User: The target is putative oocyte-secreted protein 1 homolog, from Eutheria.

Target sequence: MKTILGFKGLFYLHSLIWTCAGDWSAIQVHCTQFWFFARIKPTIFYNLYVNPDEVFLGDGCHVTHVLPNVYYEFFYHPHDCGIVTQPLQEVLLLKTKIRYISRDSTVRSEMPLSCVVHKQKCQ

Starting nanobody, numbered sequentially: QLQLVESGGGLVQAGGSMRLSCAASGSISGYVMGWHRQAPGKQRELVAAIYRKYADQDDSVKGRFTISRDNTKNTVYLQMNSLKVEDTAVYYCARNSLSLSDGAQYWGQGTQVTVSS

A model of the two together, with the target as the first chain:
């Protein structure tokens, strides 16, 4: 099981199990035909506390919302941020990543994300 | 036990406008709210969805329909402009999880919109 650079332990299992199934852990991922959603805690990368301007979705998309309990949300169209869209038989697979880049650019980490969209009229 | 009640439907001429409302019996903050429609003989389809201030519409209605919400009134709206006969359907308000898998968790009873030529 391999999910991200700089992440160890329980987050491998959590990330693999929870693609598209969101819960209230360190990361939630949801998607529809209209948007890709991710919500993260600042502690998502082991031994780091990330600031909102240090974390990005995909090819450089910024945090879109900071929640009162110190969660960061990414909320974008499925065609934004370099998100890869792969049509499958009954579903649409979206692939991307959460990227951390420290303000002085000396620390970098990534967490791959995927999300399955059930198409309303997909045959 | 969330209840959703749609209103504002009726008969309208093609090219006209109509605004649907969906009153919720409880909080809708933090949820994806959506409008779906079902034309006779067709499957129910998602038309527009909103989460917080982020909204989008299906390509078939983009530029004509606008979804909005008022969280203090627990109400979702669908503004429908430049209506076409093909927009004739029963329109349903729904509350979804952040994922649309298996459709919506809660549905309203629906409101009929009929567009005449």
């Amino acid at each position: 099981m391999k999910t991200i650079l700089g992440f160890k332990g329980l987050f491998y299992l959590h990330s693999l199990i929870w693609t598209c199934a969101g819960d209230w852990s360190a990361i939630q991922v949801h998607c529809t035909q209209f948007w890709f959603f991710a919500r993260i805690k600042p502690t998502i990368f082991y031994n780091l506390y990330v600031n909102p301007d240090e974390v990005f979705l995909g090819d450089g998309c910024h945090v879109t919302h900071v929640l009162p309990n110190v969660y960061y949300e990414f909320f974008y169209h499925p065609h934004d941020c370099g998100i890869v869209t792969q049509p499958l038989q009954e579903v649409l697979l979206l692939k991307t990543k959460i990227r951390y880049i420290s303000r002085d650019s000396t620390v970098r980490s990534e967490m791959p994300l995927s999300c399955v969209v059930h198409k309303q009229k997909c045959q | 036990q969330l209840q959703l009640v749609e209103s504002g439907g009726g008969l309208v001429q093609a090219g006209g406008s109509m605004r649907l409302s969906c009153a919720a019996s409880g909080s809708i903050s933090g949820y994806v709210m959506g409008w779906h429609r079902q034309a006779p003989g067709k499957q129910r389809e998602l038309v527009a969805a909103i989460y917080r201030k982020y909204a989008d519409q299906d390509d078939s209605v983009k530029g004509r329909f606008t979804i909005s919400r008022d969280n203090t009134k627990n109400t979702v709206y669908l503004q429908m402009n430049s209506l076409k006969v093909e927009d004739t359907a029963v329109y349903y308000c729904a509350r979804n999880s952040l994922s649309l898998s298996d459709g919506a968790q809660y549905w309203g009873q629906g409101t009929q919109v009929t567009v005449s030529s």

All structures and changes in binding here are computed predictions, unconfirmed by measurement.

What does asparagine in place of the binder's Ala49 do?

Reply: Computed binding goes up, and this mutant becomes the working design. In CDR2, Ala49 rests against target Phe34 and Trp35, which asparagine only grazes. The binder shifts, bringing its Val32 against target Phe75 and its Asn96 against target Trp35, which may outweigh the contacts lost.

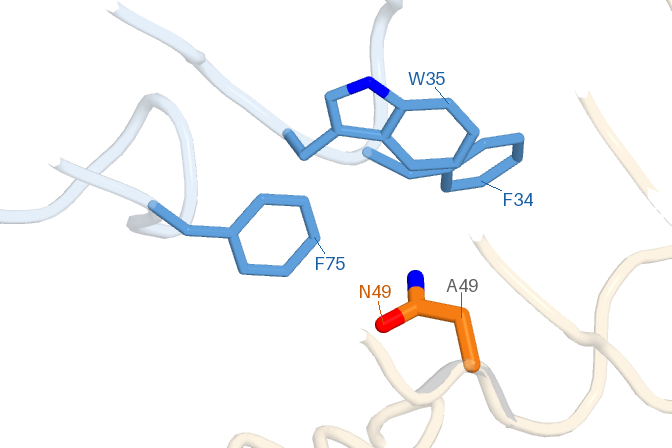
Asparagine (orange) in place of Ala49 (gray), with target Phe34, Trp35 and Phe75 in blue. Dashes in these pictures mark polar contacts in a single prediction; only those that persist from model to model count as bonds in the text.

User: What about methionine in place of Tyr51, tryptophan in place of Tyr54, glycine in place of Asp56 and tyrosine in place of Leu98?

Reply: This scores far below the working design, with no reliable placement on the target. Binder Tyr51 normally lies against target Phe37 and Phe75 and hydrogen-bonds to Glu73. Losing that may hurt, but no mutation can be singled out.

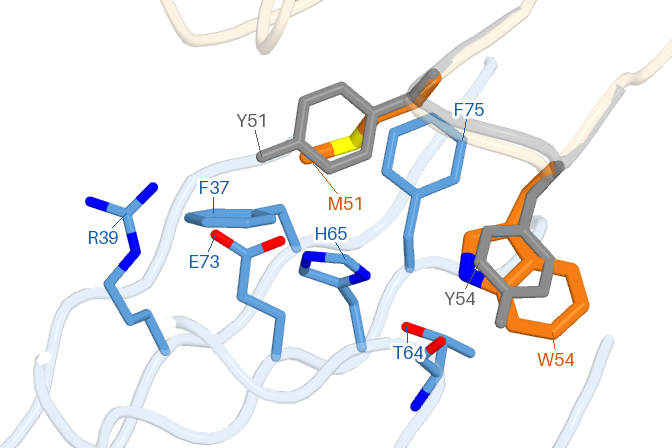
Methionine in place of Tyr51 and tryptophan in place of Tyr54, overlaid on the earlier pose near target Phe37, Thr64, Glu73 and Phe75.

User: And isoleucine in place of Val32?

Reply: Computed binding drops sharply. This CDR1 valine nestles against target Trp35 and Phe75, whereas isoleucine leaves the pose uncertain. There may be no room for an extra carbon beside those rings.

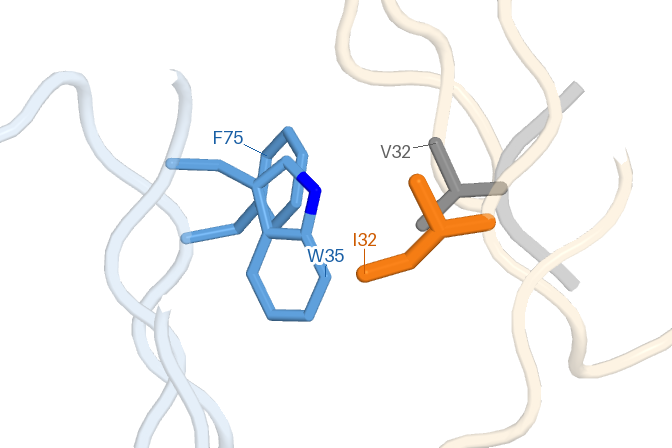
Isoleucine in place of Val32, beside target Trp35 and Phe75.

User: How does aspartate in place of Leu100 fare?

Reply: It is computed to be favorable and is kept. Either side chain at this CDR3 position only brushes target Thr32. The benefit may be indirect: binder Leu98 gains contact with target His30 and a backbone hydrogen bond to target Trp35, against which binder Asn49 also settles.

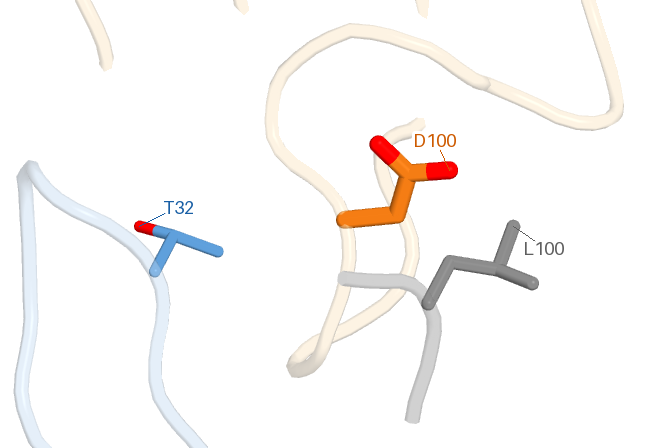
Aspartate in place of Leu100, near target Thr32.

User: What about serine in place of Gln57?

Reply: It scores about level, so glutamine stays. Neither residue steadily contacts the target, and a lost contact between binder Asp102 and target Gln120 appears to matter little.

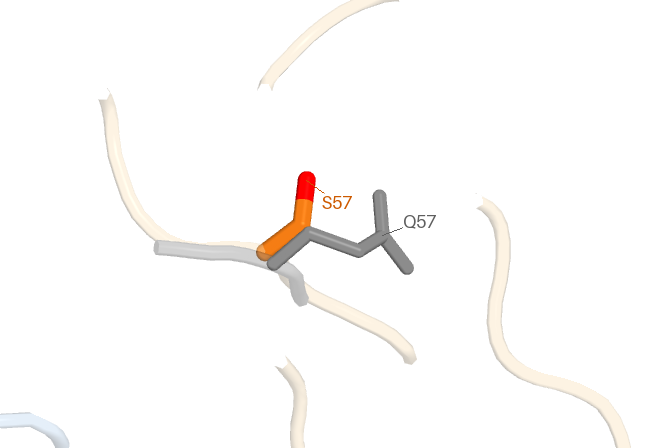
Serine in place of Gln57, with no target residue close enough to show.

User: And phenylalanine in place of Tyr54?

Reply: Computed binding is essentially unchanged, and the mutation is not kept. Both rings lean on target Thr64. Phenylalanine lacks the hydroxyl that bonds to that residue's backbone, suggesting the bond adds little here.

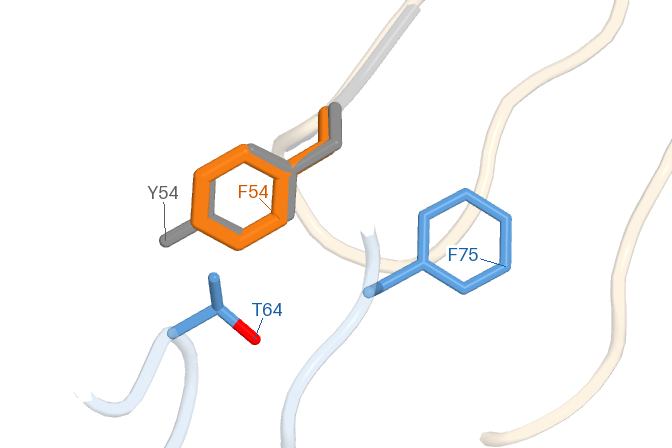
Phenylalanine in place of Tyr54, with target Thr64 and Phe75.

User: What happens with arginine in place of Ser99?

Reply: The mutant scores below the working design. Serine hydrogen-bonds to target His30, while the much longer arginine hardly meets it. The binder moves and its Leu98 loses the backbone bond to target Trp35, so a small polar residue seems to fit better.

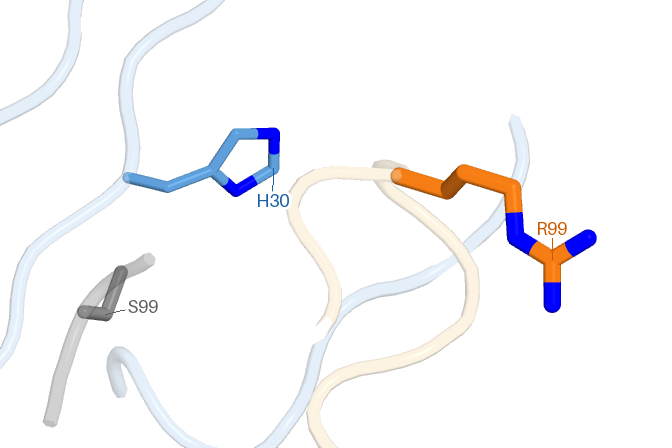
Arginine in place of Ser99 near target His30, with the old binder overlaid on the new pose.

User: What about alanine in place of Asn49?

Reply: Computed binding goes up, so alanine returns to the working design. Both residues contact target Trp35. Elsewhere, binder Leu46 reaches that ring, binder Arg52 hydrogen-bonds to target His65, and binder Asp102 forms a salt bridge with target Lys121, though other contacts lapse. The opposite swap is favorable in the starting design, so the preference may depend on context, which now includes binder Asp100.

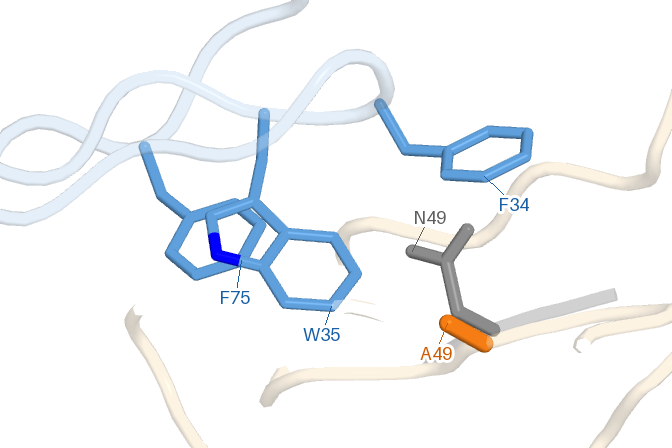
Alanine in place of Asn49, with target Phe34, Trp35 and Phe75.

User: And tyrosine in place of Asn96?

Reply: It is computed to be strongly unfavorable. Tyrosine presses against target Trp35, which asparagine only skims, but the binder shifts and loses the hydrogen bonds from its Leu98 backbone to target Trp35 and its Ser99 to target His30. The ring may be too bulky.

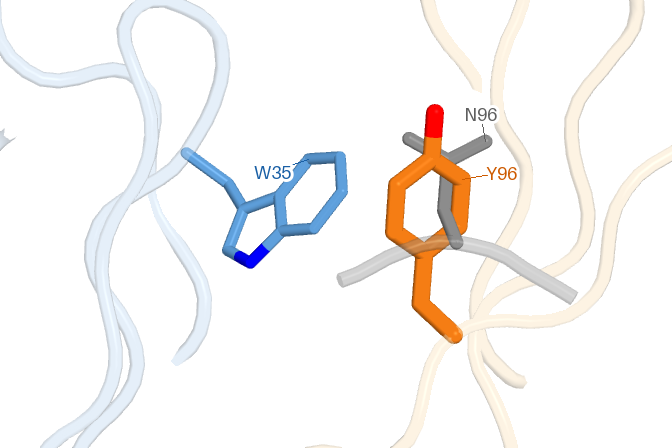
Tyrosine in place of Asn96 near target Trp35, with the old binder overlaid on the new pose.

User: How about asparagine in place of Asp56, glutamate in place of Asp58, isoleucine in place of Asn96 and glutamate in place of Leu98?

Reply: Computed binding falls steeply, and no dependable pose emerges. Of the replaced residues, only Leu98 has substantial contacts, including target His30 and Phe37. A charge may suit that spot poorly, though this mutant does not isolate it.

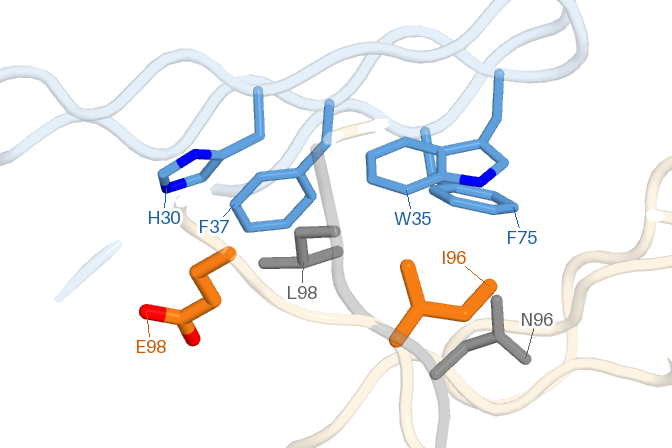
Glutamate in place of Leu98 and isoleucine in place of Asn96, with target His30, Trp35, Phe37 and Phe75.

User: What of alanine in place of Val32, arginine in place of Tyr51, asparagine in place of Arg52 and glycine in place of Asp58?

Reply: This scores far below the working design and cannot be placed with confidence. It removes side chains that cover target Trp35, Phe37 and Phe75, along with binder Arg52's salt bridge to target Glu73. Any of these losses could contribute.

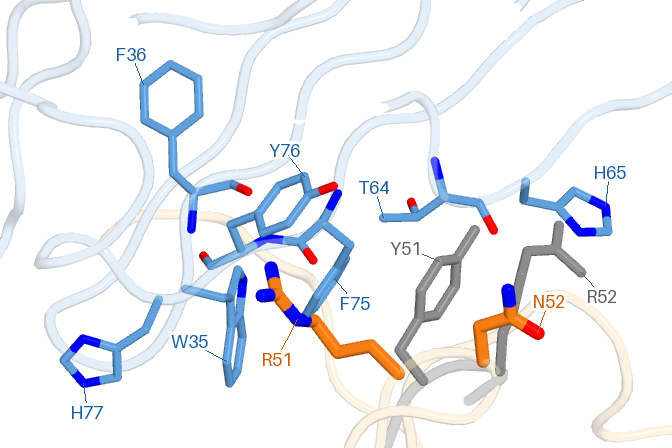
Arginine in place of Tyr51 and asparagine in place of Arg52, overlaid on the earlier pose near target Trp35, His65 and Phe75.

User: And glutamine in place of Arg52, phenylalanine in place of Asn96, asparagine in place of Ser99 and isoleucine in place of Ser101?

Reply: Together they are computed to be very unfavorable, leaving the pose unresolved. Binder Arg52 and Ser99 ordinarily supply polar bonds, while its Ser101 tucks against target Thr32 and Phe34. Lost bonds and added bulk are both plausible causes.

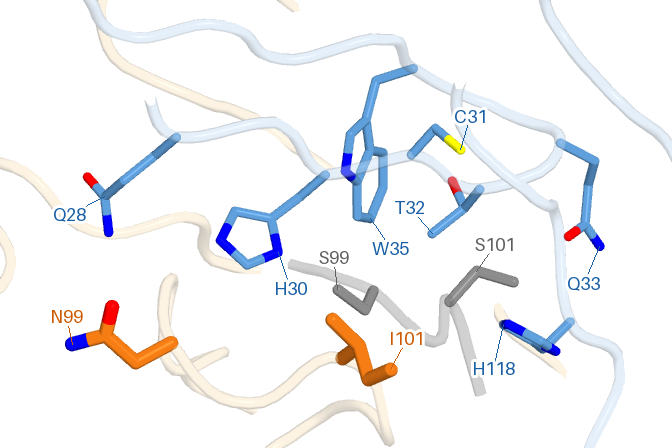
Isoleucine in place of Ser101 and asparagine in place of Ser99, overlaid on the earlier pose near target His30, Thr32 and Trp35.

User: What does alanine in place of Tyr54 do?

Reply: Computed binding goes down a long way. In the current working design, tyrosine hydrogen-bonds to the target's Phe34 backbone and lies against its Phe75 and Tyr76. Alanine meets target Thr64 and Phe75 in a shifted pose that lacks the hydrogen bonds from CDR3 to target Trp35 and His30.

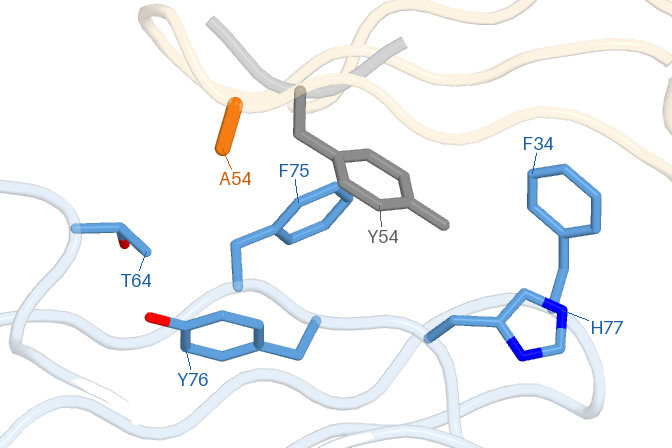
Alanine in place of Tyr54, with target Phe34, Thr64, Phe75 and Tyr76.

User: And threonine in place of Asp56?

Reply: It scores below the working design. Aspartate only grazes target Phe34 and His77, whereas threonine bonds to the Phe34 backbone. However, binder Leu46 leaves target Trp35 and binder Arg52 loses its hydrogen bond to target His65, perhaps cancelling that gain.

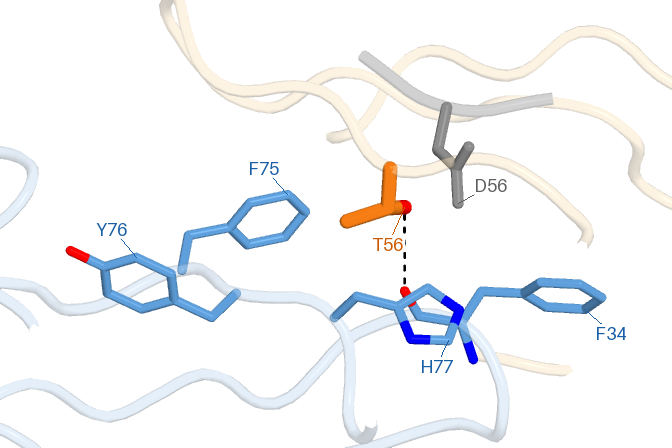
Threonine in place of Asp56, with target Phe34, Phe75, Tyr76 and His77.

User: What about histidine in place of Tyr54?

Reply: The mutation is computed to be highly unfavorable. Histidine keeps contact with target Phe75 and bonds to its backbone, but gives up target Phe34 and Tyr76. As with alanine, the pose shifts and the same CDR3 bonds disappear, suggesting that shrinking this residue alone unsettles the binder.

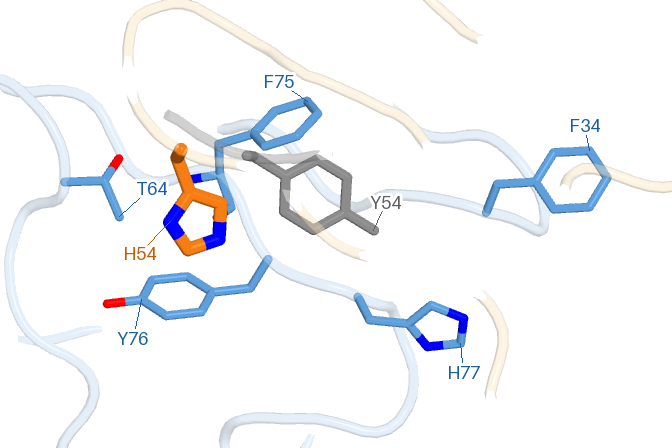
Histidine in place of Tyr54, with target Phe34, Phe75 and Tyr76.

User: How about alanine in place of Tyr54, threonine in place of Asp56, leucine in place of Asn96 and aspartate in place of Gly103?

Reply: Computed binding goes up, and all four are kept, although the first two are each unfavorable alone. Binder Ala54 meets target Thr64 and Phe75. Binder Thr56 bonds to the target's Phe34 backbone and rests against its Phe75, Tyr76 and His77, apparently taking over the tyrosine's role. Binder Leu96 contacts target Trp35 more fully than asparagine, while binder Asp103 has no steady partner. The mutations may compensate for one another, so none earns sole credit.

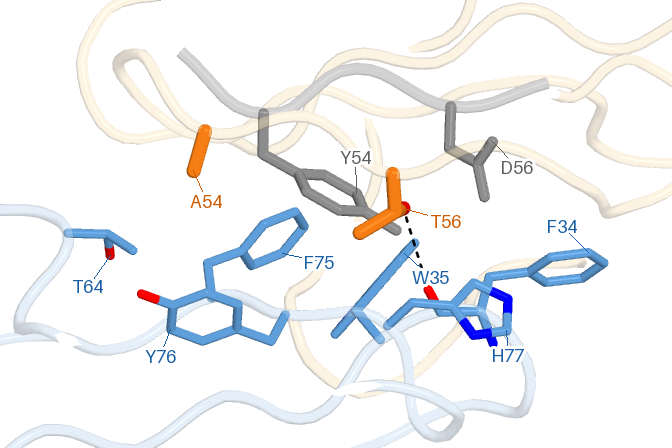
Threonine in place of Asp56 and alanine in place of Tyr54, with target Phe34, Thr64, Phe75, Tyr76 and His77.

User: And histidine in place of Arg52?

Reply: It scores about the same, so arginine stays. Both touch and hydrogen-bond to target His65. Histidine loses the salt bridge to target Glu73 but avoids placing a positive charge near target Arg39, and these effects may balance.

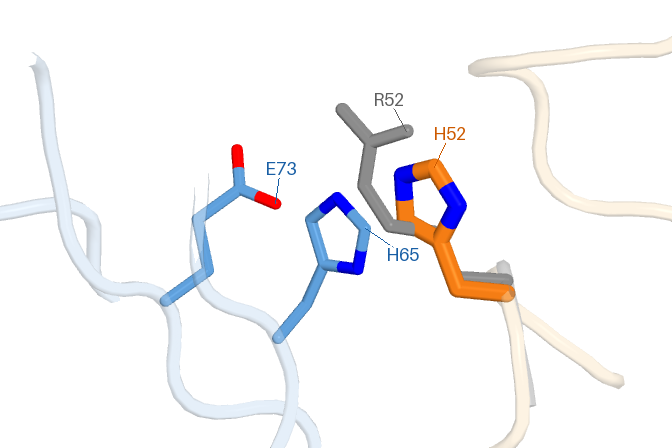
Histidine in place of Arg52, with target His65 and Glu73.

User: Which design ranks highest overall?

Reply: The one carrying Ala54, Thr56, Leu96, Asp100 and Asp103 scores far above the start, with a confidently predicted interface.

Its sequence: QLQLVESGGGLVQAGGSMRLSCAASGSISGYVMGWHRQAPGKQRELVAAIYRKAATQDDSVKGRFTISRDNTKNTVYLQMNSLKVEDTAVYYCARLSLSDSDDAQYWGQGTQVTVSS

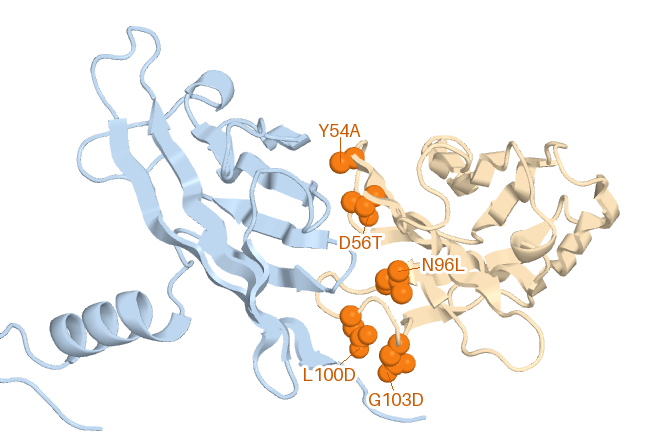
The whole complex, with the target pale blue, the binder pale orange and side chains that differ from the start as orange spheres.

User: What does this target want from a binder?

Reply: The predictions favor snug coverage of the target's aromatic Phe34, Trp35, Phe37 and Phe75. The binder supplies this through aliphatic Val32, Leu46, Ala49, Leu96 and Leu98, plus Tyr51, which also hydrogen-bonds to target Arg39 and Glu73. Around that patch, they favor a small polar residue at binder position 99 for target His30 and aspartate over leucine at binder position 100. Either arginine or histidine at binder position 52 serves target His65.

Binder positions 54 and 56 are best chosen together, with a large aromatic at 54, or alanine and threonine accompanied by Leu96 and Asp103. The predictions argue against shrinking position 54 to alanine or histidine alone, and against the bulk of isoleucine at 32, tyrosine at 96 or arginine at 99.